# Side-chain replacements in a minibinder against an XVIPCD domain

The binder covered a patch of β-strands and adjoining loops on the X-Tfes XVIPCD domain-containing protein of Gammaproteobacteria. On this surface, nonpolar side chains lay among charged ones, with a proline-containing loop alongside and a helix at the margin.

Target sequence: MLPSQPGHADHALYQQIKGGVMQLDAQHGKSWDGASQRMTASLLALAKKEGLSRVDHVVLDNPTGQLAGGEKVFVVQGALNDPAHQRAHMPTVDAVQAPENQSFDRLQAINQTQAQAQAREQQQSLEQSQQAVTQAGPSMAR

Starting binder, 78 residues: MSDKLFDKLENMSNDELYEVLVKLFGDEDDANFILQYLGDKARGYLKFRADNPAEVYSPSQRKRSEKFSEENFEKAIQ

Here is the predicted structure of the unmutated complex.
């Protein structure tokens, strides 16, 4: 099951990013195409890697001095002017060049790593609880 | 963040603050993003991130937020 399909755990995040990419396309007078699909998948993997739970904005970097802008693409959770917002970015060229299936494979690996880290934390917590029960035995805690 | 360090941040020009941000992030685009979208709030952003390293950052950003320690700020200002 792909993130683009209903029922995938990351489908809601995928749709938020797709909406942001559609807005970005519209701002630049561009129609949705294969680069848009590739960018959406790339940014989903980025957002998940960086621990965003939602994406409220997809924006390019602005021109700075002599630079034209557009070299980096950002995903943002929270308002753009909120000191507490979370953000992540990647090179725009990387986002549009990576094959969609490759980005979904990265997402799956990220999800597996996060699930393994959660399972490890649960195992350590259980072991600490079992160890505490054992150490709460009679008279050895002097 | 100490009051003394925060006073230094409040008295910096945006050009000085840009140089500090580049040193901390290692990324001109990220520094420009902060100054552009937060503007006058950028100093409060740095204080907020320094004071709340674990609660508001992603796992990757928590590692980067350790760079906003008082020690690292003093190095960047030097």
């Amino acid at each position: 099951m792909l993130p683009s399909q209903p029922g995938h755990a990351d489908h809601a995040l995928y749709q938020q990013i797709k909406g942001g990419v559609m807005q970005l396309d519209a701002q630049h007078g561009k129609s949705w195409d294969g680069a848009s699909q590739r960018m959406t998948a790339s940014l989903l993997a980025l957002a998940k890697k960086e621990g965003l739970s939602r994406v409220d904005h997809v924006v390019l970097d602005n021109p700075t001095g002599q630079l034209a802008g557009g070299e980096k693409v950002f995903v943002v959770q929270g308002a753009l002017n909120d000191p507490a917002h979370q953000r992540a970015h990647m090179p725009t060229v990387d986002a549009v060049q990576a094959p969609e299936n490759q980005s979904f494979d990265r997402l799956q690996a990220i999800n597996q790593t996060q699930a393994q880290a959660q399972a490890r934390e649960q195992q350590q917590s259980l072991e600490q609880s079992q160890q505490a029960v054992t150490q709460a035995g009679p008279s050895m805690a002097r | 963040m100490s009051d003394k360090l925060f006073d230094k941040l409040e008295n910096m020009s945006n050009d000085e603050l840009y140089e500090v941000l580049v040193k901390l992030f290692g990324d001109e685009d990220d520094a420009n993003f902060i100054l552009q979208y937060l503007g006058d709030k950028a100093r409060g952003y740095l204080k907020f991130r320094a004071d709340n390293p674990a609660e508001v950052y992603s796992p990757s950003q928590r590692k980067r937020s350790e760079k906003f320690s008082e020690e690292n700020f003093e190095k960047a200002i030097q």

In the starting complex, binder helix 3 lay against the target's strands, near Phe74, Val76 and Arg87. Helix 4 met the target loop containing Pro83 and Ala84, and the binder loop that followed reached Glu50 of the target. Structures and effects were computed rather than measured, each effect reflecting how a model rated the predicted interface. Each variant was compared with the parent sequence, meaning the best design up to that point.

1. L38S left predicted binding essentially unchanged. Leu38, in binder helix 3, had rested against Asn81 and Pro83 of the target. The smaller serine kept only the proline contact, while binder Lys41 gained a hydrogen bond to the backbone of target Asn81. That bond may have offset the lost packing. The replacement was not kept.

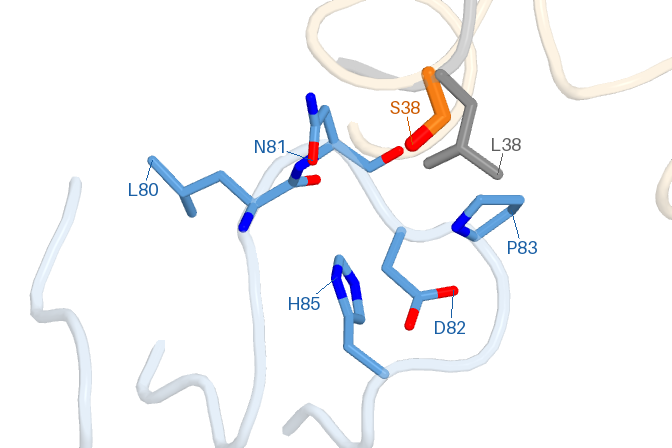
L38S beside target Asn81, Asp82 and Pro83, with the old side chain in gray, the new one in orange and target residues in blue. The close-ups each come from a single predicted structure, whose polar contacts are dashed; a bond that most other predictions lack is treated as absent in the text.

2. With F33R, predicted affinity was lower. Phe33 of helix 3 had nestled among target Val59, Phe74, Val76, His85 and Arg87. The variant could not be placed reliably, but a likely explanation is that arginine brought a positive charge into a largely nonpolar site already bordered by a target arginine. Phenylalanine was retained.

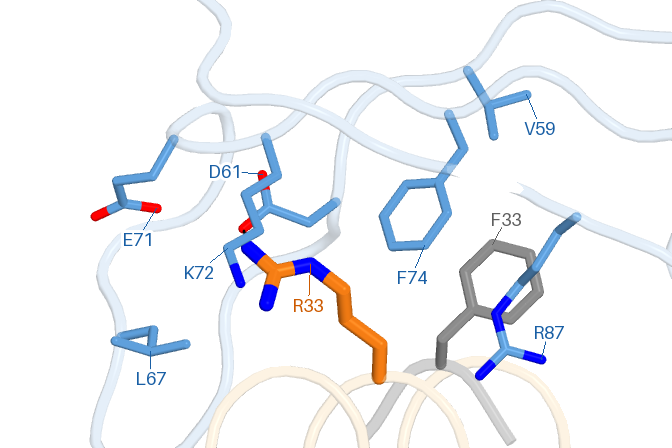
F33R with target residues including Val59, Phe74 and Arg87.

3. The double replacement G44E/Y57F was predicted to be beneficial. Gly44 of helix 4 had made no consistent contact, and glutamate only grazed target Pro83. In the following binder loop, phenylalanine lost the marginal contact of Tyr57 with target Gln86. These small changes do not explain the gain. Glutamate generally favors a helix more than glycine does, but neither replacement was examined alone, so neither can be credited. This variant became the parent sequence.

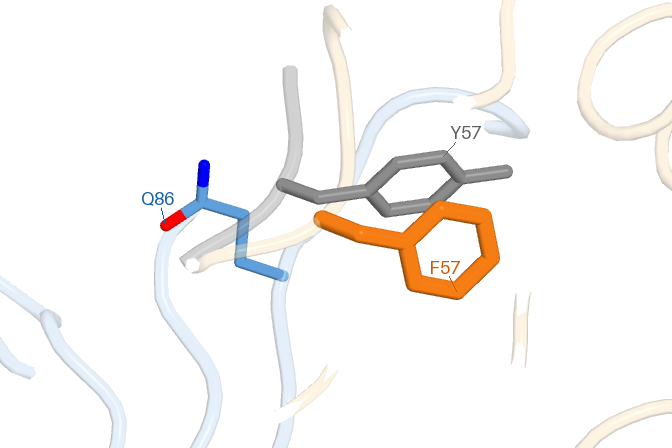
Y57F with target Gln86.

4. D30I/F48P was expected to reduce affinity greatly. Asp30 of helix 3 had formed a salt bridge with target Arg87, and Phe48 of helix 4 had covered target Pro83 and Ala84. No dependable model of the new complex emerged. Isoleucine cannot pair with a charge, and proline both removes the aromatic ring and tends to break a helix, so either or both could have been responsible. Neither was carried forward.

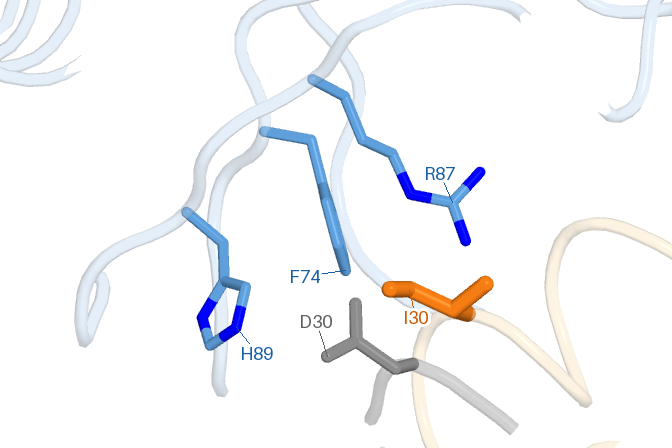
D30I with target Phe74, Arg87 and His89.

5. F48Y was predicted to be neutral. Tyrosine lay against target Pro83 and Ala84 just as phenylalanine had, which suggests that the shared six-membered ring supplied the useful surface and that the hydroxyl added little. The parent sequence kept Phe48.

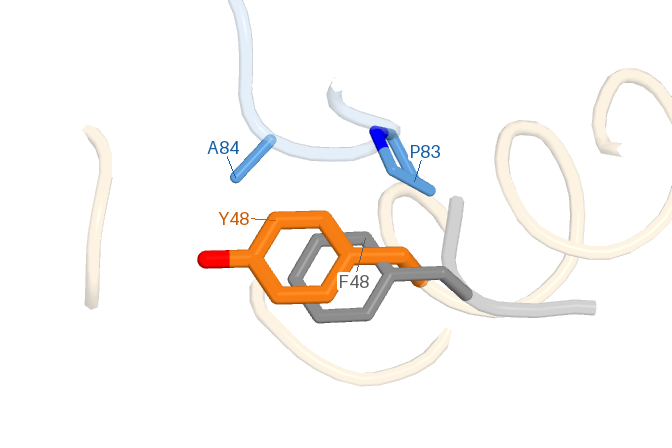
F48Y beside target Pro83 and Ala84.

6. After Q61F, predicted binding was about the same. Binder Gln61, a loop residue, had made a hydrogen bond to the backbone of target Arg87. Phenylalanine leaned on target Gln86 instead, and the hydrogen bond from binder Ser60 to target Glu50 also disappeared. New packing may have balanced the lost polar contacts, or those bonds may have contributed little. The variant was set aside.

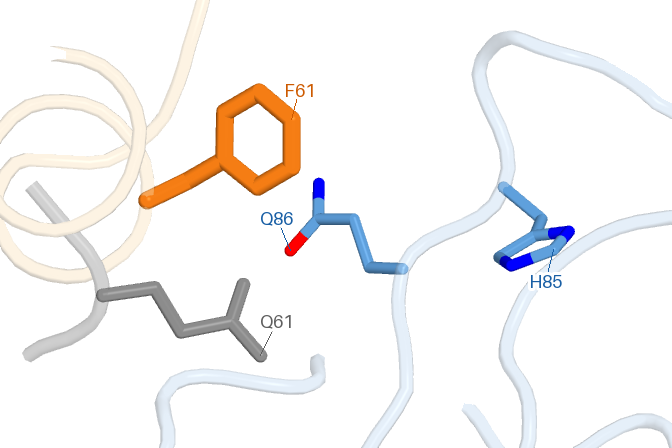
Q61F near target His85 and Gln86, with the old binder superimposed on the new pose.

7. I34M was predicted to be deleterious. Ile34 of helix 3 had pressed against target Arg87, whose side chain offers a hydrocarbon stem as well as a charge. The position of the methionine variant was uncertain. Since both residues are nonpolar, the loss suggests that the compact, branched shape of isoleucine mattered, and Ile34 stayed.

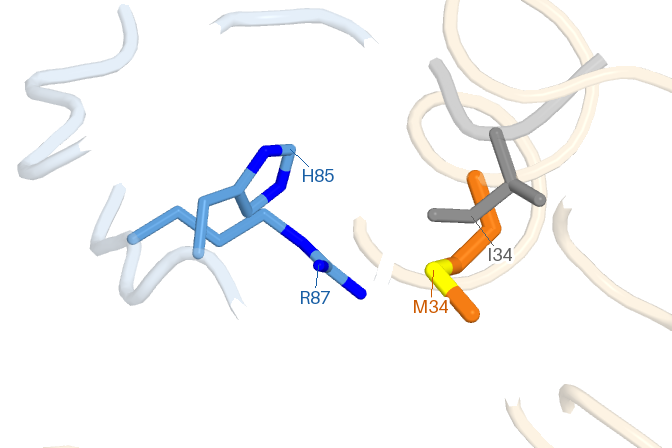
I34M with target His85 and Arg87.

8. Y45D made little difference to predicted affinity. Tyr45 of helix 4 had touched target Pro83 and hydrogen-bonded to target Arg87. Aspartate kept the first contact and turned the second into a salt bridge. Elsewhere, binder Leu38 reached target Asp82, binder Lys41 bonded to the backbone of target Asn81, and binder Glu55 made a backbone hydrogen bond with target Gln86, while binder Ser60 lost its bond to target Glu50. A new salt bridge thus brought no net advantage, perhaps because a charged group pays to shed its water. Tyrosine was retained.

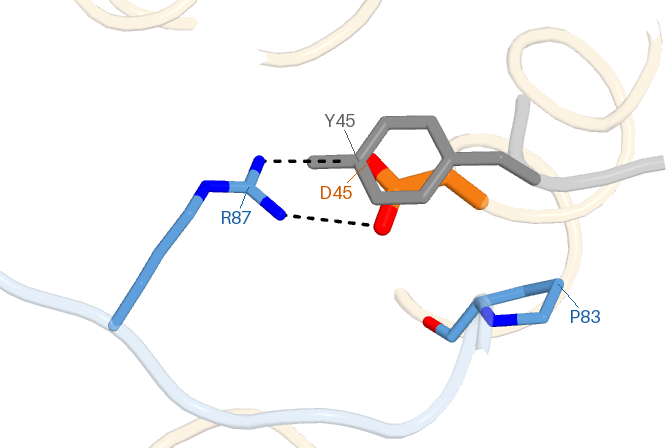
Y45D with target Pro83 and Arg87.

9. Predicted binding was unchanged by R62S. Neither arginine nor serine at this position in binder helix 5 made a lasting contact with the target, which probably explains why losing a long, charged side chain mattered so little. The parent sequence stayed as it was.

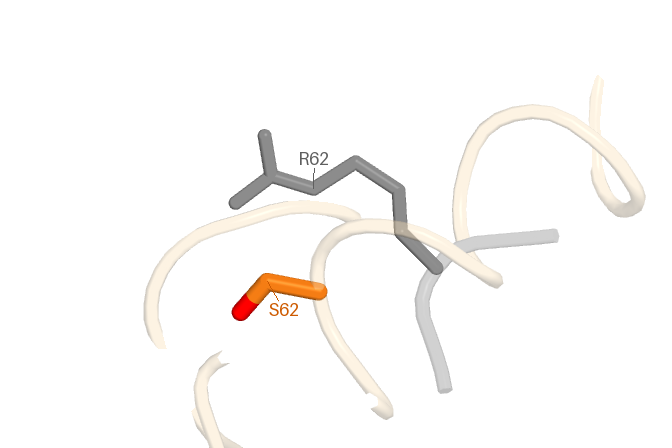
R62S, with no target residue near enough to be drawn.

10. The replacement S60Y was predicted to be neutral. Ser60, in the binder loop, had donated a hydrogen bond to target Glu50, whereas tyrosine only brushed that residue. As in variants 6 and 8, the bond was lost without evident cost, so it appeared dispensable. Tyrosine was not adopted.

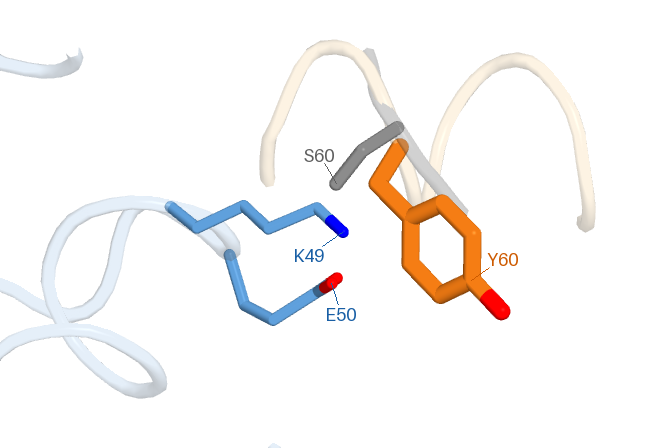
S60Y beside target Lys49 and Glu50.

11. For F33I/Y45W, predicted affinity was lower. Binder Phe33 had contacted target Phe74, Val76, His85 and Arg87, and binder Tyr45 had spanned target Pro83 and Arg87. The new contacts could not be assigned with confidence. Isoleucine may have filled the aromatic site poorly, or tryptophan may have been too bulky, and the pair did not separate these possibilities. Both were dropped.

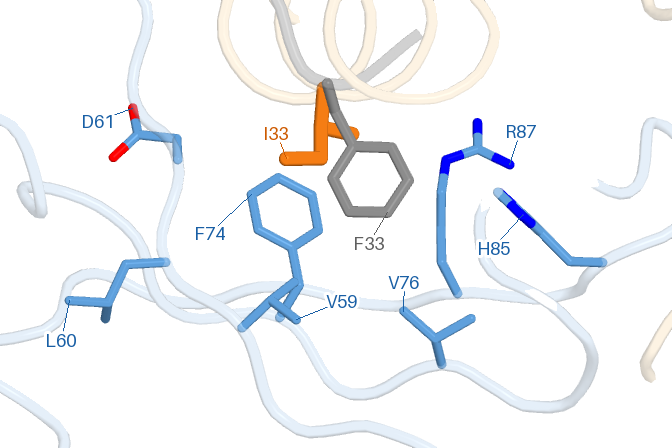
F33I with target residues including Phe74, Val76, His85 and Arg87.

12. D30Y sharply reduced predicted binding. It removed the carboxylate that had paired with target Arg87 and put a large ring in its place, leaving no trustworthy arrangement of the complex. Unlike variant 4, this one isolated binder position 30. Both results fit a need for a small, negatively charged side chain beside the arginine, and Asp30 was kept.

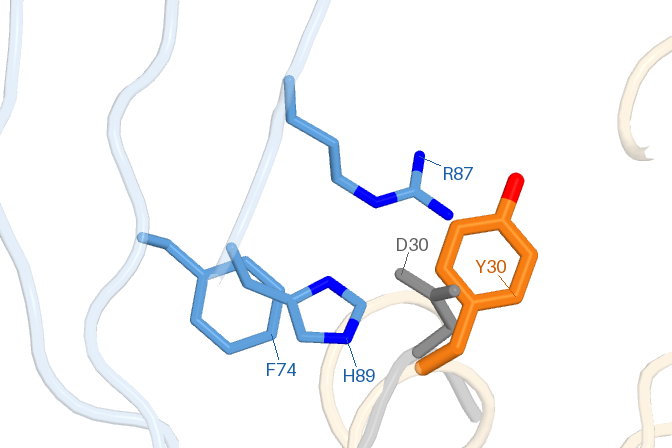
D30Y near target Phe74, Arg87 and His89, with the variant superimposed on the earlier design's pose.

13. Q36M was expected to leave affinity much as it was. Gln36 of helix 3 had made only glancing contact with target Asp61, and methionine settled against target Asn62. This polar stretch of loop probably offered little reward for a nonpolar side chain. Glutamine remained.

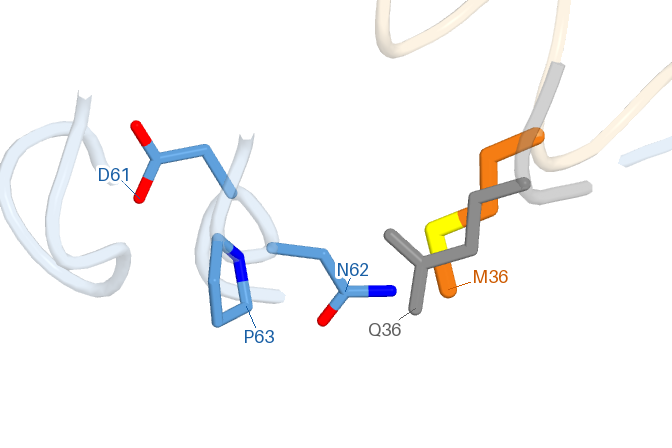
Q36M with target Asp61, Asn62 and Pro63.

14. With F25L, predicted affinity was higher. Both phenylalanine and leucine at this position in binder helix 2 lay at the very limit of contact with target Arg87, so the contacts do not account for the gain. Leucine may have fitted better within the binder itself, although that is conjecture. F25L joined G44E/Y57F in the parent sequence.

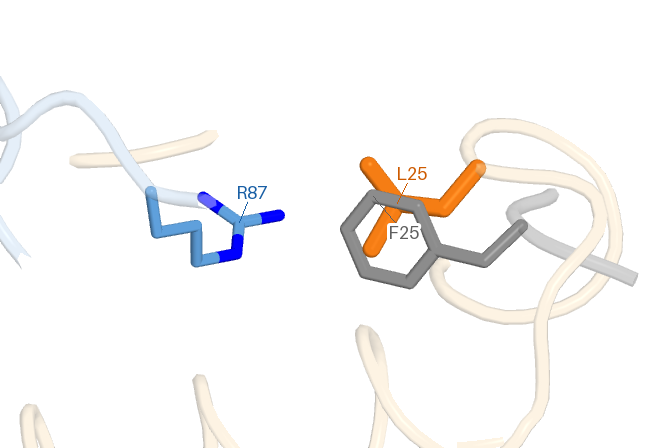
F25L with target Arg87.

15. I34W was predicted to be strongly deleterious. It replaced the isoleucine that had lain against target Arg87, and the resulting complex was too uncertain to interpret. The large indole ring probably could not fit in the same space. Together with the smaller loss for methionine, this suggested a site that selects for shape and size as well as nonpolar character. Isoleucine was again retained.

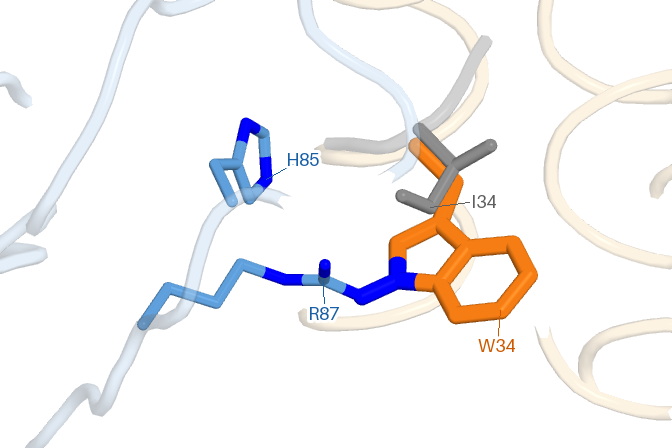
I34W with target His85 and Arg87.

16. Predicted binding was reduced by F48W. Binder Phe48 had covered both Pro83 and Ala84 of the target, but tryptophan reached only the alanine. Tyrosine had preserved both contacts and had been tolerated, so the loss plausibly came from the larger ring failing to sit against the proline. The parent sequence was unaltered.

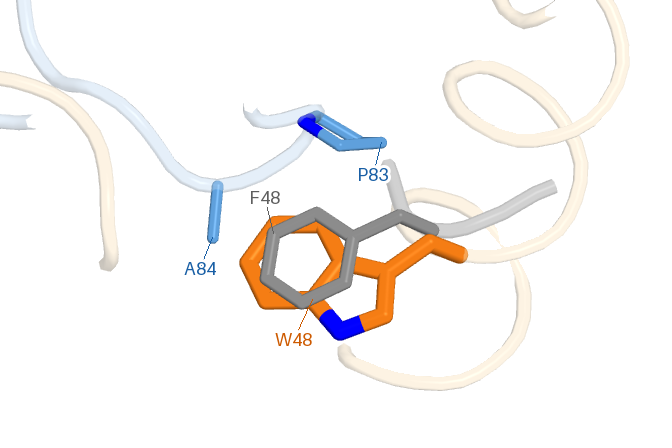
F48W beside target Pro83 and Ala84.

17. L38S, now made in the parent sequence carrying F25L/G44E/Y57F, was expected to reduce affinity. Binder Leu38 had still rested on target Asn81 and Pro83, but this time serine held no stable contact, and a new contact between binder Phe57 and target Ala84 apparently did not compensate. In variant 1, serine had stayed on the proline and binder Lys41 had gained a hydrogen bond, which may explain the difference. A replacement tolerated in one background can be costly in another. Leucine was kept.

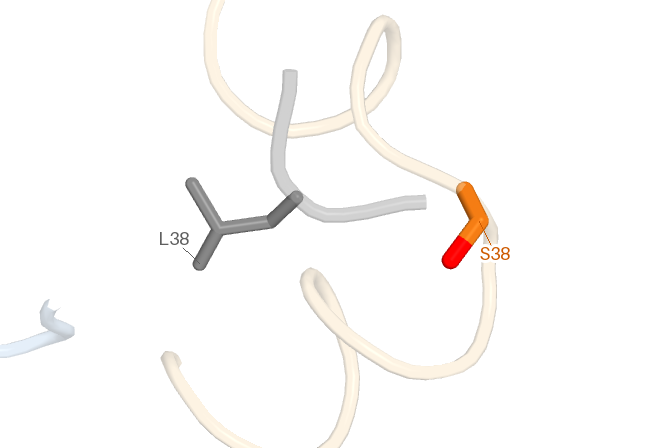
L38S, with the old binder superimposed on the new pose and no target residue near enough to be drawn.

18. R49M greatly improved predicted binding. Arg49 of helix 4 had held its positive charge close to that of target Arg87, whereas methionine made no persistent contact with the target. Binder Ser58 also shifted its hydrogen bond from the backbone of target Glu50 to the side chain. Relief of charge repulsion is the likeliest explanation, illustrating how a replacement can help without making a contact of its own. R49M entered the parent sequence.

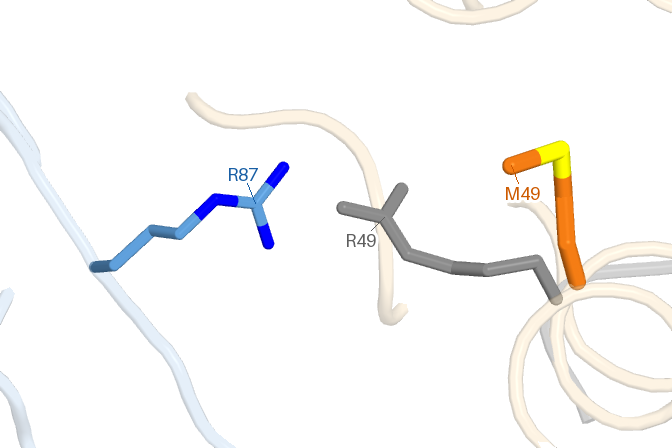
R49M with target Arg87.

19. With S60K, predicted affinity was lower. Lysine gave up the serine's hydrogen bond to target Glu50 and lay along target Glu50, Gly51 and Gln114 without forming a salt bridge. Binder Ser58 lost its bond to that glutamate as well. Because the Ser60 bond had seemed dispensable in variant 10, the cost more plausibly came from disturbing Ser58 or from placing a positive charge near target Lys48 and Lys49. Serine was retained.

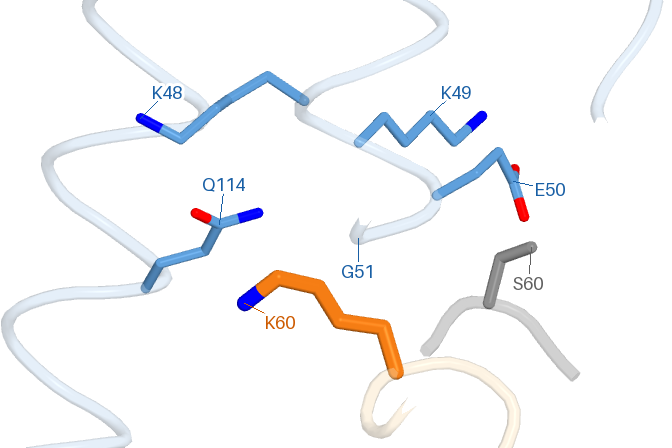
S60K near target Lys48, Lys49, Glu50, Gly51 and Gln114, with the old binder superimposed on the new pose.

The best design was variant 18, which carried F25L/G44E/R49M/Y57F. Its predicted affinity was much higher than that of the starting binder, and its interface was modelled with confidence.

Final binder sequence: MSDKLFDKLENMSNDELYEVLVKLLGDEDDANFILQYLGDKAREYLKFMADNPAEVFSPSQRKRSEKFSEENFEKAIQ

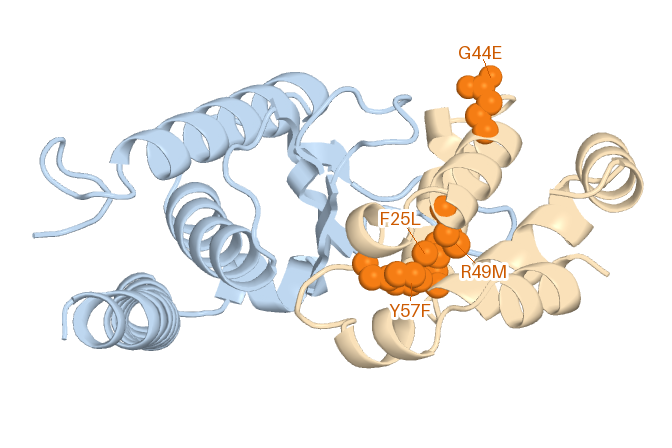
The whole final complex, with the target in pale blue, the binder in pale orange and the side chains that differ from the start as orange spheres.

Taken together, the predictions favored a binder arranged around Arg87 of the target. Binder helix 3 carried the core of the interface, with a negative charge at Asp30 to pair with the arginine, a compact branched side chain at Ile34 to lie against it, and an aromatic ring at Phe33 to cover the neighboring target Phe74, Val76 and His85. The target loop around Pro83 was best served by leucine at binder position 38 and phenylalanine or tyrosine at 48, while position 45 accepted either tyrosine or aspartate. In the final model, binder Asp27, Asp29 and Tyr37 also engaged target His89, Lys72 and Leu80, respectively, and binder Ser58 bonded to target Glu50, although these positions were never varied.

The predictions disfavored losing the acid at binder position 30, placing arginine at 33, using longer or bulkier side chains at 34, and introducing tryptophan at 48 or lysine at 60. They were indifferent to the replacements tried at 36, 61 and 62. The changes they rewarded lay at the fringe of the interface and left its core intact: leucine at 25, the G44E/Y57F pair and, above all, an uncharged methionine at 49 in place of a positive charge beside the target's Arg87.